The target was trans-aconitate 2-methyltransferase from Actinomycetota.

Target sequence: MRCLDETGVMAMELLEWDARAYDALPLPHKRWGPATVGRLALTGSETVLDLGCGTGRDAEQLLERLPNGRVVAVDGSQQMLDRLTGRLADHLDRVDVVRTDLRDPLPLDEPVDAVVSVATLHWIPDHARLFENVASVLRPGGQFVAEAGGFGNVTAIRAALTAIGADDGAGIWNFAGVEETRTRLRAAGFREIQVGLVPDPARLEAGEQFEAFLATVVLAAHLRDLPSAERRPFVHAVVERLPEPVVDYVRLRISAVR

Starting minibinder sequence: MSEDEKIEKILRKVAEKLKKEGVSEEESEKVLKRVRKILERLKKRGLLLGHKGRIYYPDDGKWSNFVNLKILNVKLSDGKEIDVDVR

Predicted starting complex, target first:
């Protein structure tokens, strides 16, 4: 299965788009992961937890920076973790694989030196509880660094969804703002809190590339609930209400210390 | 199955997948050499037939100390990645 992290199951069954065209997509998560991992202050012997590790792209980068350290790779999806173990095969002696619901407390025996999370928090409804869970597994002075979709993320696409009478994603995504995030981090016991929103729009080629991106990356959950014959017309209807072939991403960036 | 038999089985599955993906014979030979080195390293470390790891099963409240290699990620020289089911 070569489908995307959050849409892998649906993309194989539901979509008509050519896998080769999909492989050519300019996927912005390829830059978000390295940028976020790059914000960690690492010396090379740390234990770092990857919260929402997916197929292990960021965990692989972490292992390169941790020649004498370890990664705790946490995700709720067995399918993602199966791919992760194959990606990290050469390094598995330095990896703990943890399958758990990210809404629940993390089942660790010992604290970690840092936590990183990429493109995960917007799937979690209760950030206050999540931050408490993260704080509980960090050593004192440990660093938490994260990025995800934040307030204002994909606003044009959500407006288009509303205009065609579709779910605008409010029940799917949690795009948090700066002040509520800062407040929740402080309440969880973090200090040295830096939170910001960073626009990072993705421009695509109009036509099939843009439609493929929307169908597989943005609208997968919407399309899953539709009969096969209705999926392409649904994506077309969304595209018609967008003035440009742009996904208006806004990223919430977090840095804090326990 | 012996560890050497497991290595050869995995290599055949990788070779079949590379052929289906249209990878040249020259590139396929380079990839298979790299994969063999990884598998021999895993064998040497006692990790080939199973991986030491912990998976938490929330319904049971239990940890498993065993992780199987199921999907092998193979990187081509142009940066393309191919996932191979090696179960």
């Amino acid at each position: 299965m070569r489908c995307l992290d959050e849409t892998g199951v649906m993309a194989m069954e539901l979509l008509e788009w050519d896998a080769r065209a999909y492989d050519a997509l300019p996927l912005p998560h390829k830059r978000w992961g390295p940028a976020t991992v790059g914000r960690l202050a690492l010396t090379g012997s740390e234990t770092v937890l990857d919260l929402g590790c997916g197929t292990g792209r960021d965990a692989e980068q972490l292992l390169e920076r941790l020649p004498n350290g370890r990664v705790v790779a946490v995700d709720g999806s067995q399918q993602m973790l199966d791919r992760l173990t194959g990606r990290l095969a050469d390094h598995l002696d330095r990896v703990d694989v943890v399958r758990t619901d990210l809404r629940d407390p993390l089942p660790l025996d010992e604290p970690v030196d840092a936590v990183v999370s990429v493109a995960t928090l917007h799937w979690i409804p209760d950030h206050a509880r999540l931050f408490e869970n993260v704080a509980s597994v960090l050593r004192p002075g440990g660093q938490f660094v994260a990025e995800a979709g934040g307030f204002g993320n994909v606003t044009a696409i959500r407006a288009a969804l509303t205009a065609i009478g579709a779910d605008d994603g409010a029940g799917i995504w949690n795009f948090a703002g700066v002040e509520e995030t800062r407040t929740r981090l402080r309440a969880a016991g973090f200090r040295e809190i830096q939170v910001g929103l960073v626009p990072d729009p993705a421009r695509l080629e109009a036509g099939e590339q843009f439609e493929a991106f929307l169908a597989t990356v943005v609208l997968a959950a919407h399309l899953r609930d539709l009969p096969s014959a209705e999926r392409r017309p649904f994506v077309h209807a969304v595209v018609e209400r967008l003035p440009e072939p742009v996904v208006d991403y806004v990223r919430l960036r977090i840095s804090a210390v326990r | 199955m012996s560890e050497d038999e497991k290595i050869e089985k995995i290599l055949r599955k990788v070779a079949e997948k590379l052929k289906k993906e249209g990878v040249s014979e020259e590139e396929s030979e380079k990839v298979l050499k790299r994969v063999r080195k990884i598998l021999e390293r895993l064998k040497k470390r006692g990790l080939l037939l199973g991986h030491k790891g912990r998976i938490y099963y929330p319904d049971d409240g239990k940890w498993s100390n065993f992780v199987n290699l199921k999907i092998l990620n193979v990187k081509l020289s142009d940066g393309k990645e191919i996932d191979v089911d090696v179960r």

All structures and binding outcomes described here were computed, and none was measured.

The first mutant combined the binder mutations Arg41His and Lys70Tyr and was predicted to bind more weakly than the starting design. Arg41, on the binder's second helix, had formed a salt bridge with target Asp90, and Lys70, in a loop, had done the same with target Asp82. The mutant could not be placed reliably on the target, so its contacts were unknown. Removing positive charges opposite these aspartates was a plausible cause. The starting design remained the current lead.

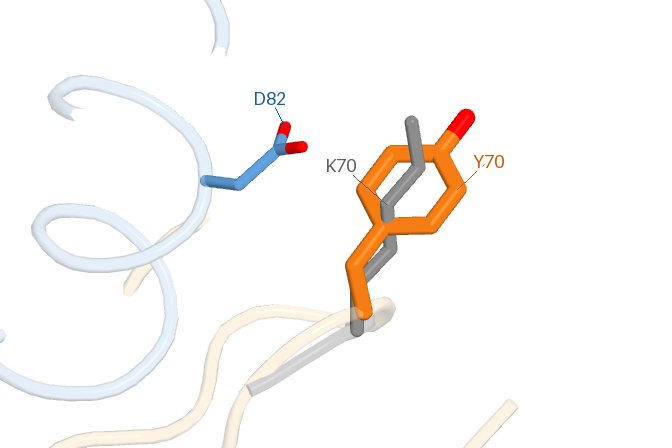
Lys70Tyr near target Asp82, with the mutant overlaid on the earlier design's pose, the old side chain in gray, the new one in orange and the target in blue. Dashes in these pictures mark polar contacts in a single prediction; a bond that most other predictions lack is treated as absent in the text.

Pro58Asp with Lys75His came out behind the current lead in the prediction. The binder's loop residue Pro58 had only grazed target Arg99, while Lys75, on the third strand, had formed a salt bridge with target Glu60 despite lying near the like charge of target Arg87. Again no dependable binding geometry emerged. A mostly uncharged histidine would probably pair less well with the glutamate, and removing proline might loosen the loop. Neither mutation was kept.

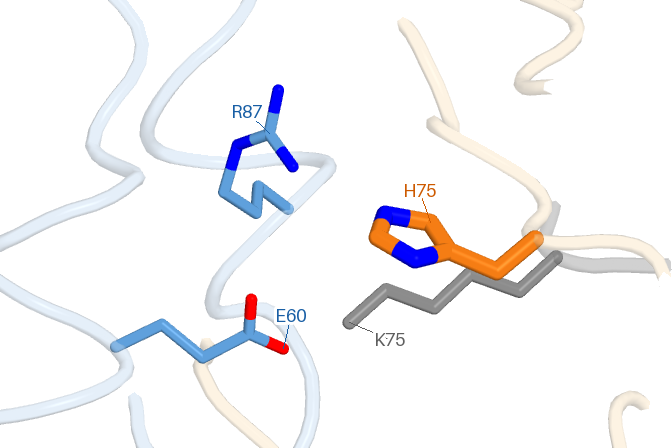
Lys75His with target Glu60 and Arg87, the mutant superimposed on the earlier design's pose.

Predicted affinity increased with Ile38Met and Gly53Ser. On the binder's second helix, Ile38 had rested against target Asp90, whereas Met38 lay against target Ala89. Gly53, in a binder loop, had made no lasting contact, but serine formed a hydrogen bond to the backbone of target Val95. The binder's own Arg87 also gained a salt bridge with target Asp82. A small polar side chain may have suited the exposed target backbone, though its contribution could not be separated from that of the methionine. This mutant became the current lead.

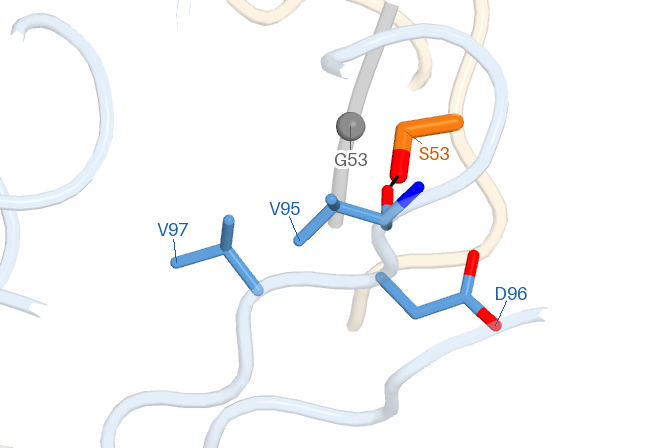
Gly53Ser beside target Val95, Asp96 and Val97.

The mutant carrying Leu42Met and Asn73Met was predicted to bind much more tightly than the current lead. The partners stayed the same: binder position 42, on the second helix, still met target Ala89, and position 73, on the third strand, still met target Arg87. The contacts alone therefore did not explain so large a gain. Flexible, nonpolar methionines may have fitted more closely against the alanine's methyl group and the hydrocarbon part of the arginine. Both mutations were carried forward.

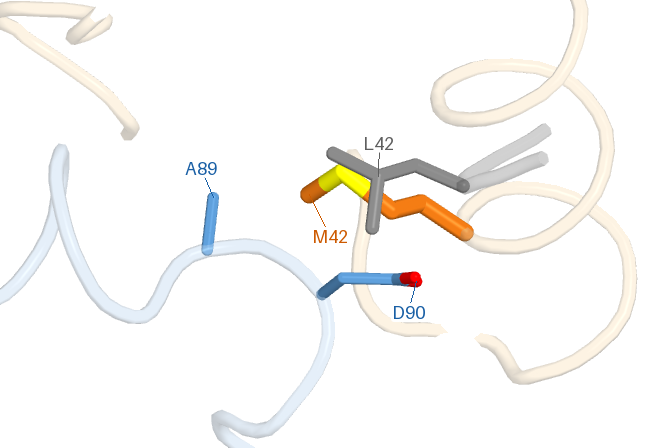
Leu42Met with target Ala89 and Asp90.

Met42Leu together with Trp63Phe was predicted to be strongly deleterious. The restored leucine only brushed target Ala89 and Asp90. Trp63, on the binder's second strand, had covered target Asp96 and Val98 and formed a hydrogen bond to the backbone of target Pro107; phenylalanine, smaller and lacking the ring NH, simply leaned on that proline. Binder Tyr56 also lost its backbone hydrogen bond with target Val97, and binder His51 replaced Ser53 against target Leu92. Poorer packing at either mutated site could have been responsible. The current lead was retained.

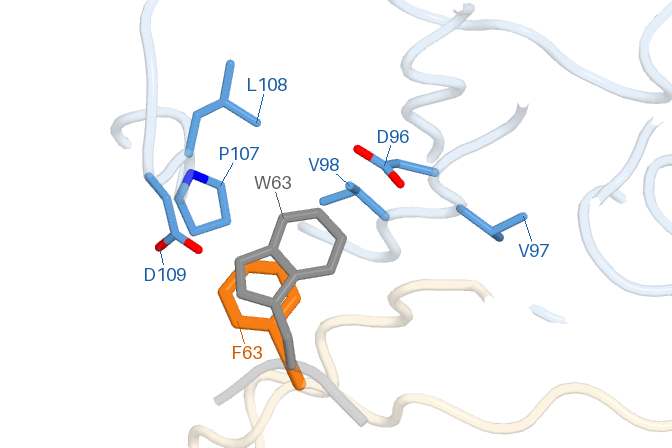
Trp63Phe with target Asp96, Val98, Pro107 and their neighbours.

Lys17Glu with His51Glu came out ahead in the prediction. Position 17 lay on the binder's first helix and position 51 in a loop, and neither held a steady target contact in the current lead or in the mutant. The only contact change was that binder Arg54 no longer sat close to the like charge of target Arg70. Relief of that repulsion, or the binder's more negative overall charge, may have helped. The pair joined the current lead.

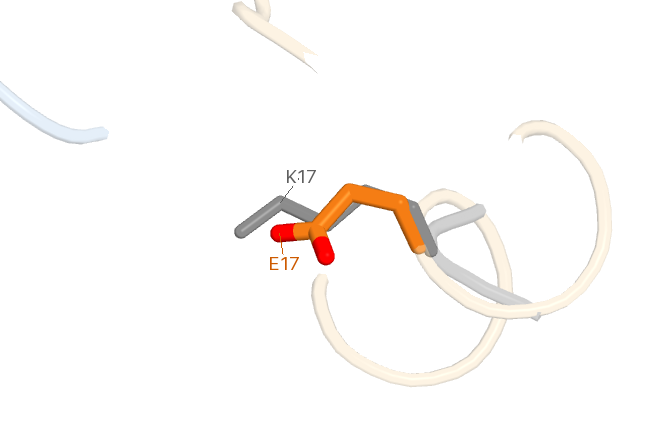
Lys17Glu, with no target residue near enough to be drawn.

Predicted affinity decreased sharply with Ile55Met and Met38Tyr, although both new side chains added contacts. Binder Met38 by then rested on target Asp90, and tyrosine kept that contact while adding a hydrogen bond to its backbone. On the binder's first strand, Met55 kept the isoleucine's contact with target Val97 and also reached target Leu81. Elsewhere, binder Arg87 gained a salt bridge with target Asp82, but binder Met42 left target Asp90, and binder Met73 and Glu81 both lost their hold on target Arg87. The longer side chains may have shifted the binder at the expense of established contacts. The mutant was set aside.

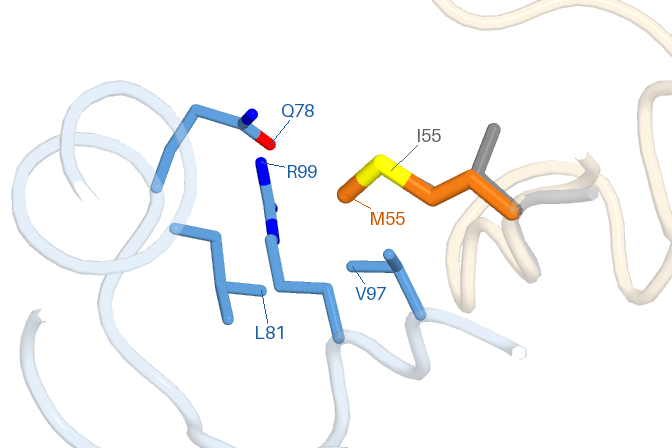
Ile55Met among target Gln78, Leu81, Val97 and Arg99.

The combination of Met42Tyr and Lys70His was predicted to be very harmful. Binder Met42 had nestled against target Ala89 and Asp90, whereas tyrosine made hydrogen bonds to the backbone of target Ala89 and Leu92. Binder His70 touched target Asp82 and formed a hydrogen bond with it in place of the lysine's salt bridge. Binder Met38, Arg41 and Ile71 picked up contacts, but binder Arg45 lost its salt bridge and hydrogen bond with target Asp90, and binder Leu47 came away from target Asp93. The bulky ring may have disturbed its neighbours, and position 70 had again lost its positive charge. The current lead stood.

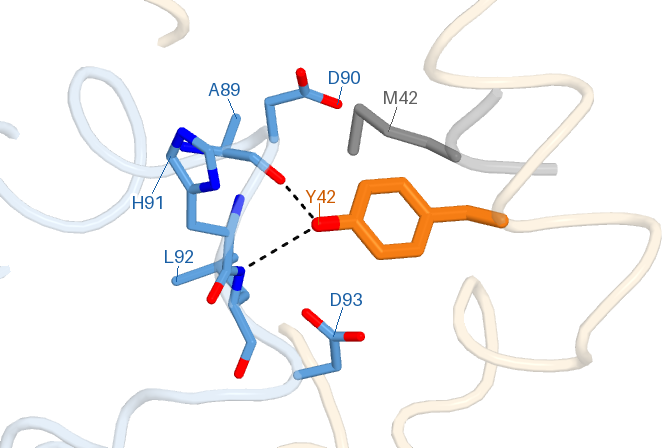
Met42Tyr alongside the target stretch from Ala89 to Asp93.

With Ile71Gln and Glu81Gln, the binder was predicted to bind far more weakly. Glu81, on its fourth strand, had formed salt bridges with target Arg57 and Arg87, but neutral glutamine offered only a hydrogen bond to the latter. On the third strand, Ile71 had lightly touched target Asp82, Arg83 and Gly86, and Gln71 settled against that aspartate. New contacts from binder Leu69, Met73 and Lys75 did not compensate. Losing the negative charge facing the arginines seemed the likelier cause, although it was not tested alone. Both mutations were dropped.

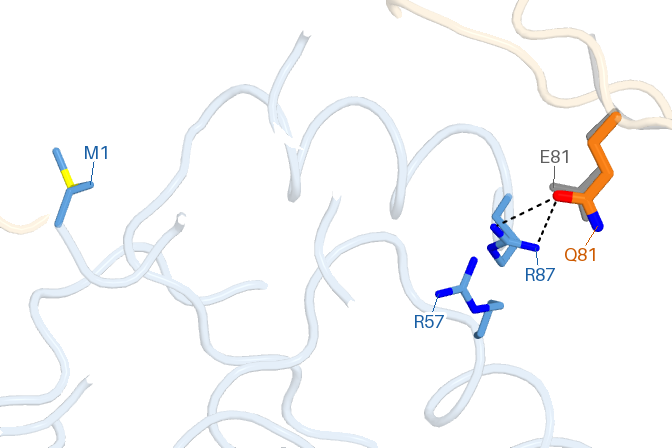
Glu81Gln with target Met1, Arg57 and Arg87.

Arg45Tyr with Trp63Ser came out far behind in the prediction. Binder Arg45, on the second helix, had formed salt bridges with target Asp90 and Asp93 and a hydrogen bond to the Asp90 backbone, while binder Trp63 had lain across target Asp96 and Val98. The mutant's placement was too uncertain for new contacts to be assigned. Tyrosine could not supply the charge, nor serine the broad ring surface, so both parts of the interface probably suffered. The current lead was unchanged.

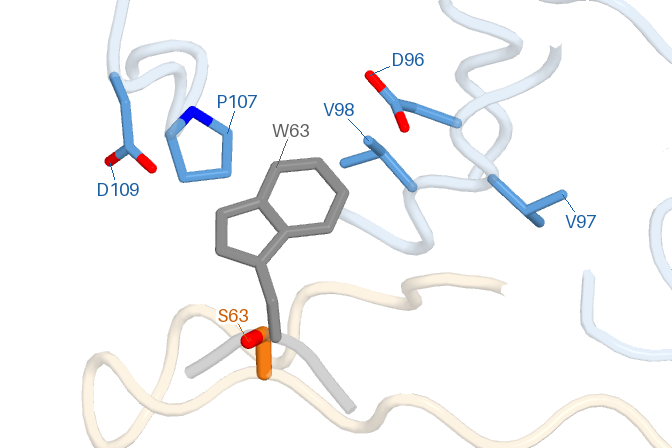
Trp63Ser with target Asp96, Val97, Val98, Pro107 and Asp109.

The pair Glu81Asp and Ile82Val, both on the binder's fourth strand, was predicted to be deleterious. Aspartate preserved the charge but was one methylene shorter, and the glutamate's salt bridges with target Arg57 and Arg87 dwindled to marginal contact. Binder position 82 had no stable target partner before or after, and binder Arg54 again came close to target Arg70. This suggested that reach mattered at position 81 as well as charge. The mutant was not kept.

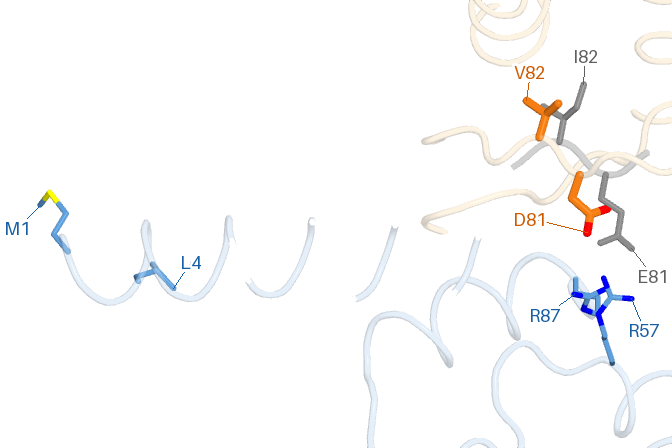
Glu81Asp and Ile82Val with target Met1, Leu4, Arg57 and Arg87.

When Glu81Asp was instead combined with Tyr57Glu, predicted affinity decreased greatly relative to the current lead. Binder Asp81 again made no salt bridges and scarcely reached target Arg87. On the binder's first strand, Tyr57 had lain against target Arg99, and glutamate turned this into a salt bridge, while nearby binder Ile55 lost its contact with target Val97. The new charge pair apparently could not offset these losses, and the aromatic ring may have helped to seat the strand. Neither mutation was adopted.

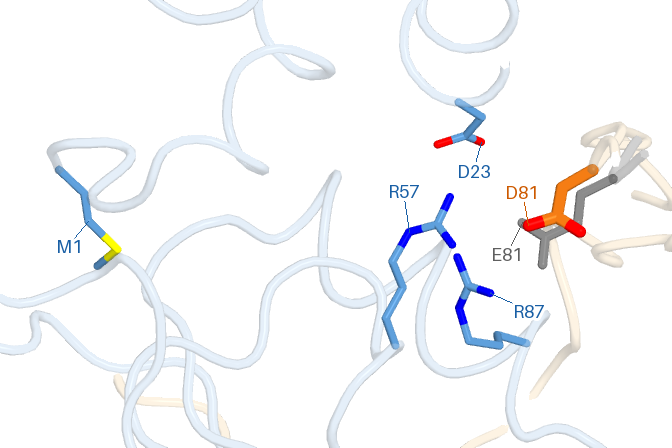
Glu81Asp with target Met1, Asp23, Arg57 and Arg87.

Glu29Lys, Val31Ala and Asn68Pro were together predicted to be beneficial. Positions 29 and 31, on the binder's second helix, made no persistent target contact in either form. Nor had the loop residue Asn68, and the proline that replaced it only skimmed target Thr85. Proline might have stiffened the loop in a useful shape, but the contacts gave no clear explanation. All three mutations entered the current lead.

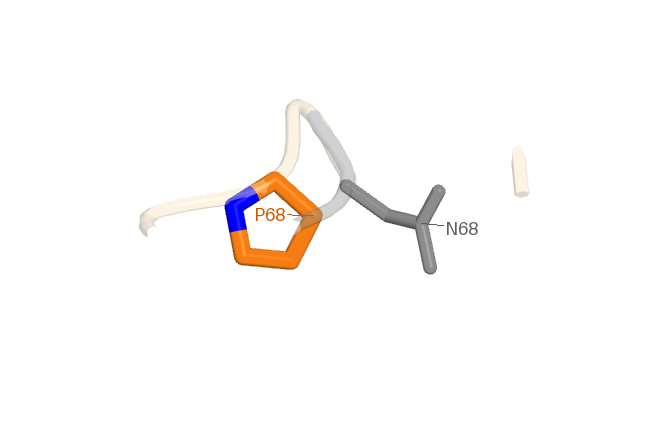
Asn68Pro, with no target residue within drawing range.

The mutant with Leu69Asn and Met73Asn was predicted to bind much more weakly. The binder's loop residue Leu69 had made glancing contact with target Thr85, Gly86 and Ala89, which asparagine did not maintain. Binder Asn73 still lay against target Arg87 and added a backbone hydrogen bond with target Gly86. Elsewhere, binder Tyr57 engaged target Gln78, but binder Pro58 and Val67 parted from target Arg99 and Thr85, respectively, and binder Arg54 approached target Arg70. Replacing nonpolar side chains with short amides may have loosened the fit along the target helix. The mutant was discarded.

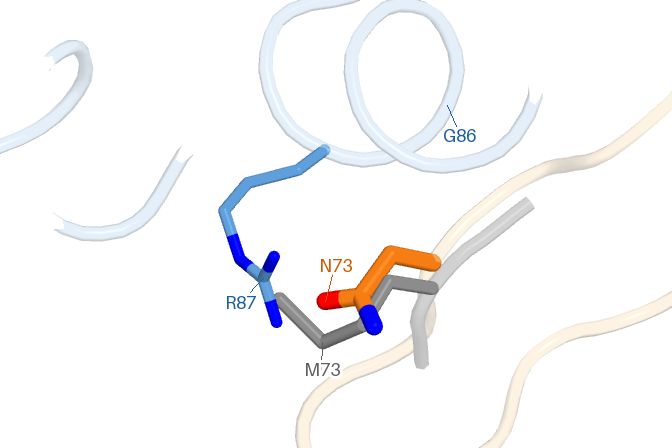
Met73Asn next to target Gly86 and Arg87.

The best design overall carried Lys17Glu, Glu29Lys, Val31Ala, Ile38Met, Leu42Met, His51Glu, Gly53Ser, Asn68Pro and Asn73Met. It was predicted to bind much more tightly than the starting design, and its interface was modelled with confidence.

Final binder sequence: MSEDEKIEKILRKVAEELKKEGVSEEESKKALKRVRKMLERMKKRGLLLGEKSRIYYPDDGKWSNFVPLKILMVKLSDGKEIDVDVR

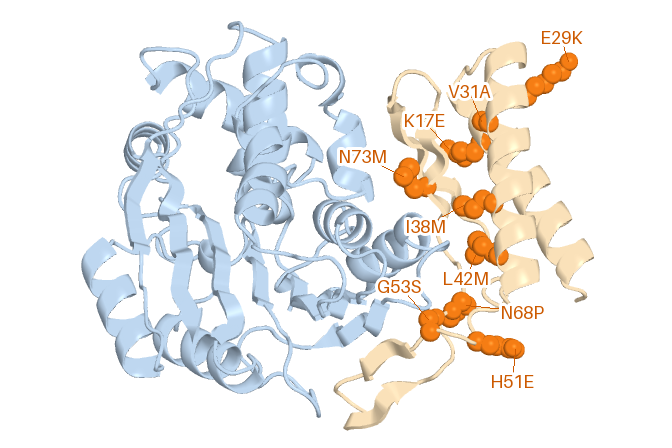
The whole final complex, with the target in pale blue, the binder in pale orange and the side chains that differ from the start as orange spheres.

The predictions favored a binder that met the target's charges with long, oppositely charged side chains. Binder Arg41 and Arg45 faced the acidic target loop containing Asp90 and Asp93, binder Arg54 paired with target Asp96, and binder Lys70 with target Asp82. Binder Glu81 reached target Arg57 and Arg87, and binder Asp83 paired with target Arg83.

They also favored nonpolar packing around those charges: flexible methionines at binder positions 38 and 42 against target Ala89 and Asp90, another at 73 against target Arg87, and a broad tryptophan at 63 over target Asp96 and Val98. The binder's first strand paired with the backbone of target Val97 and Arg99, supported by the side chains of binder Ile55 and Tyr56.

Because mutations were always made in combination, preferences at single positions remained inferences. The predictions disfavored mutants that removed positive charge at binder positions 41, 45, 70 or 75, shortened or neutralized Glu81, shrank Trp63, put tyrosine at 38 or 42, or placed polar amides at 69, 71 or 73. Added hydrogen bonds repeatedly failed to raise predicted affinity when established packing or salt bridges were lost in exchange.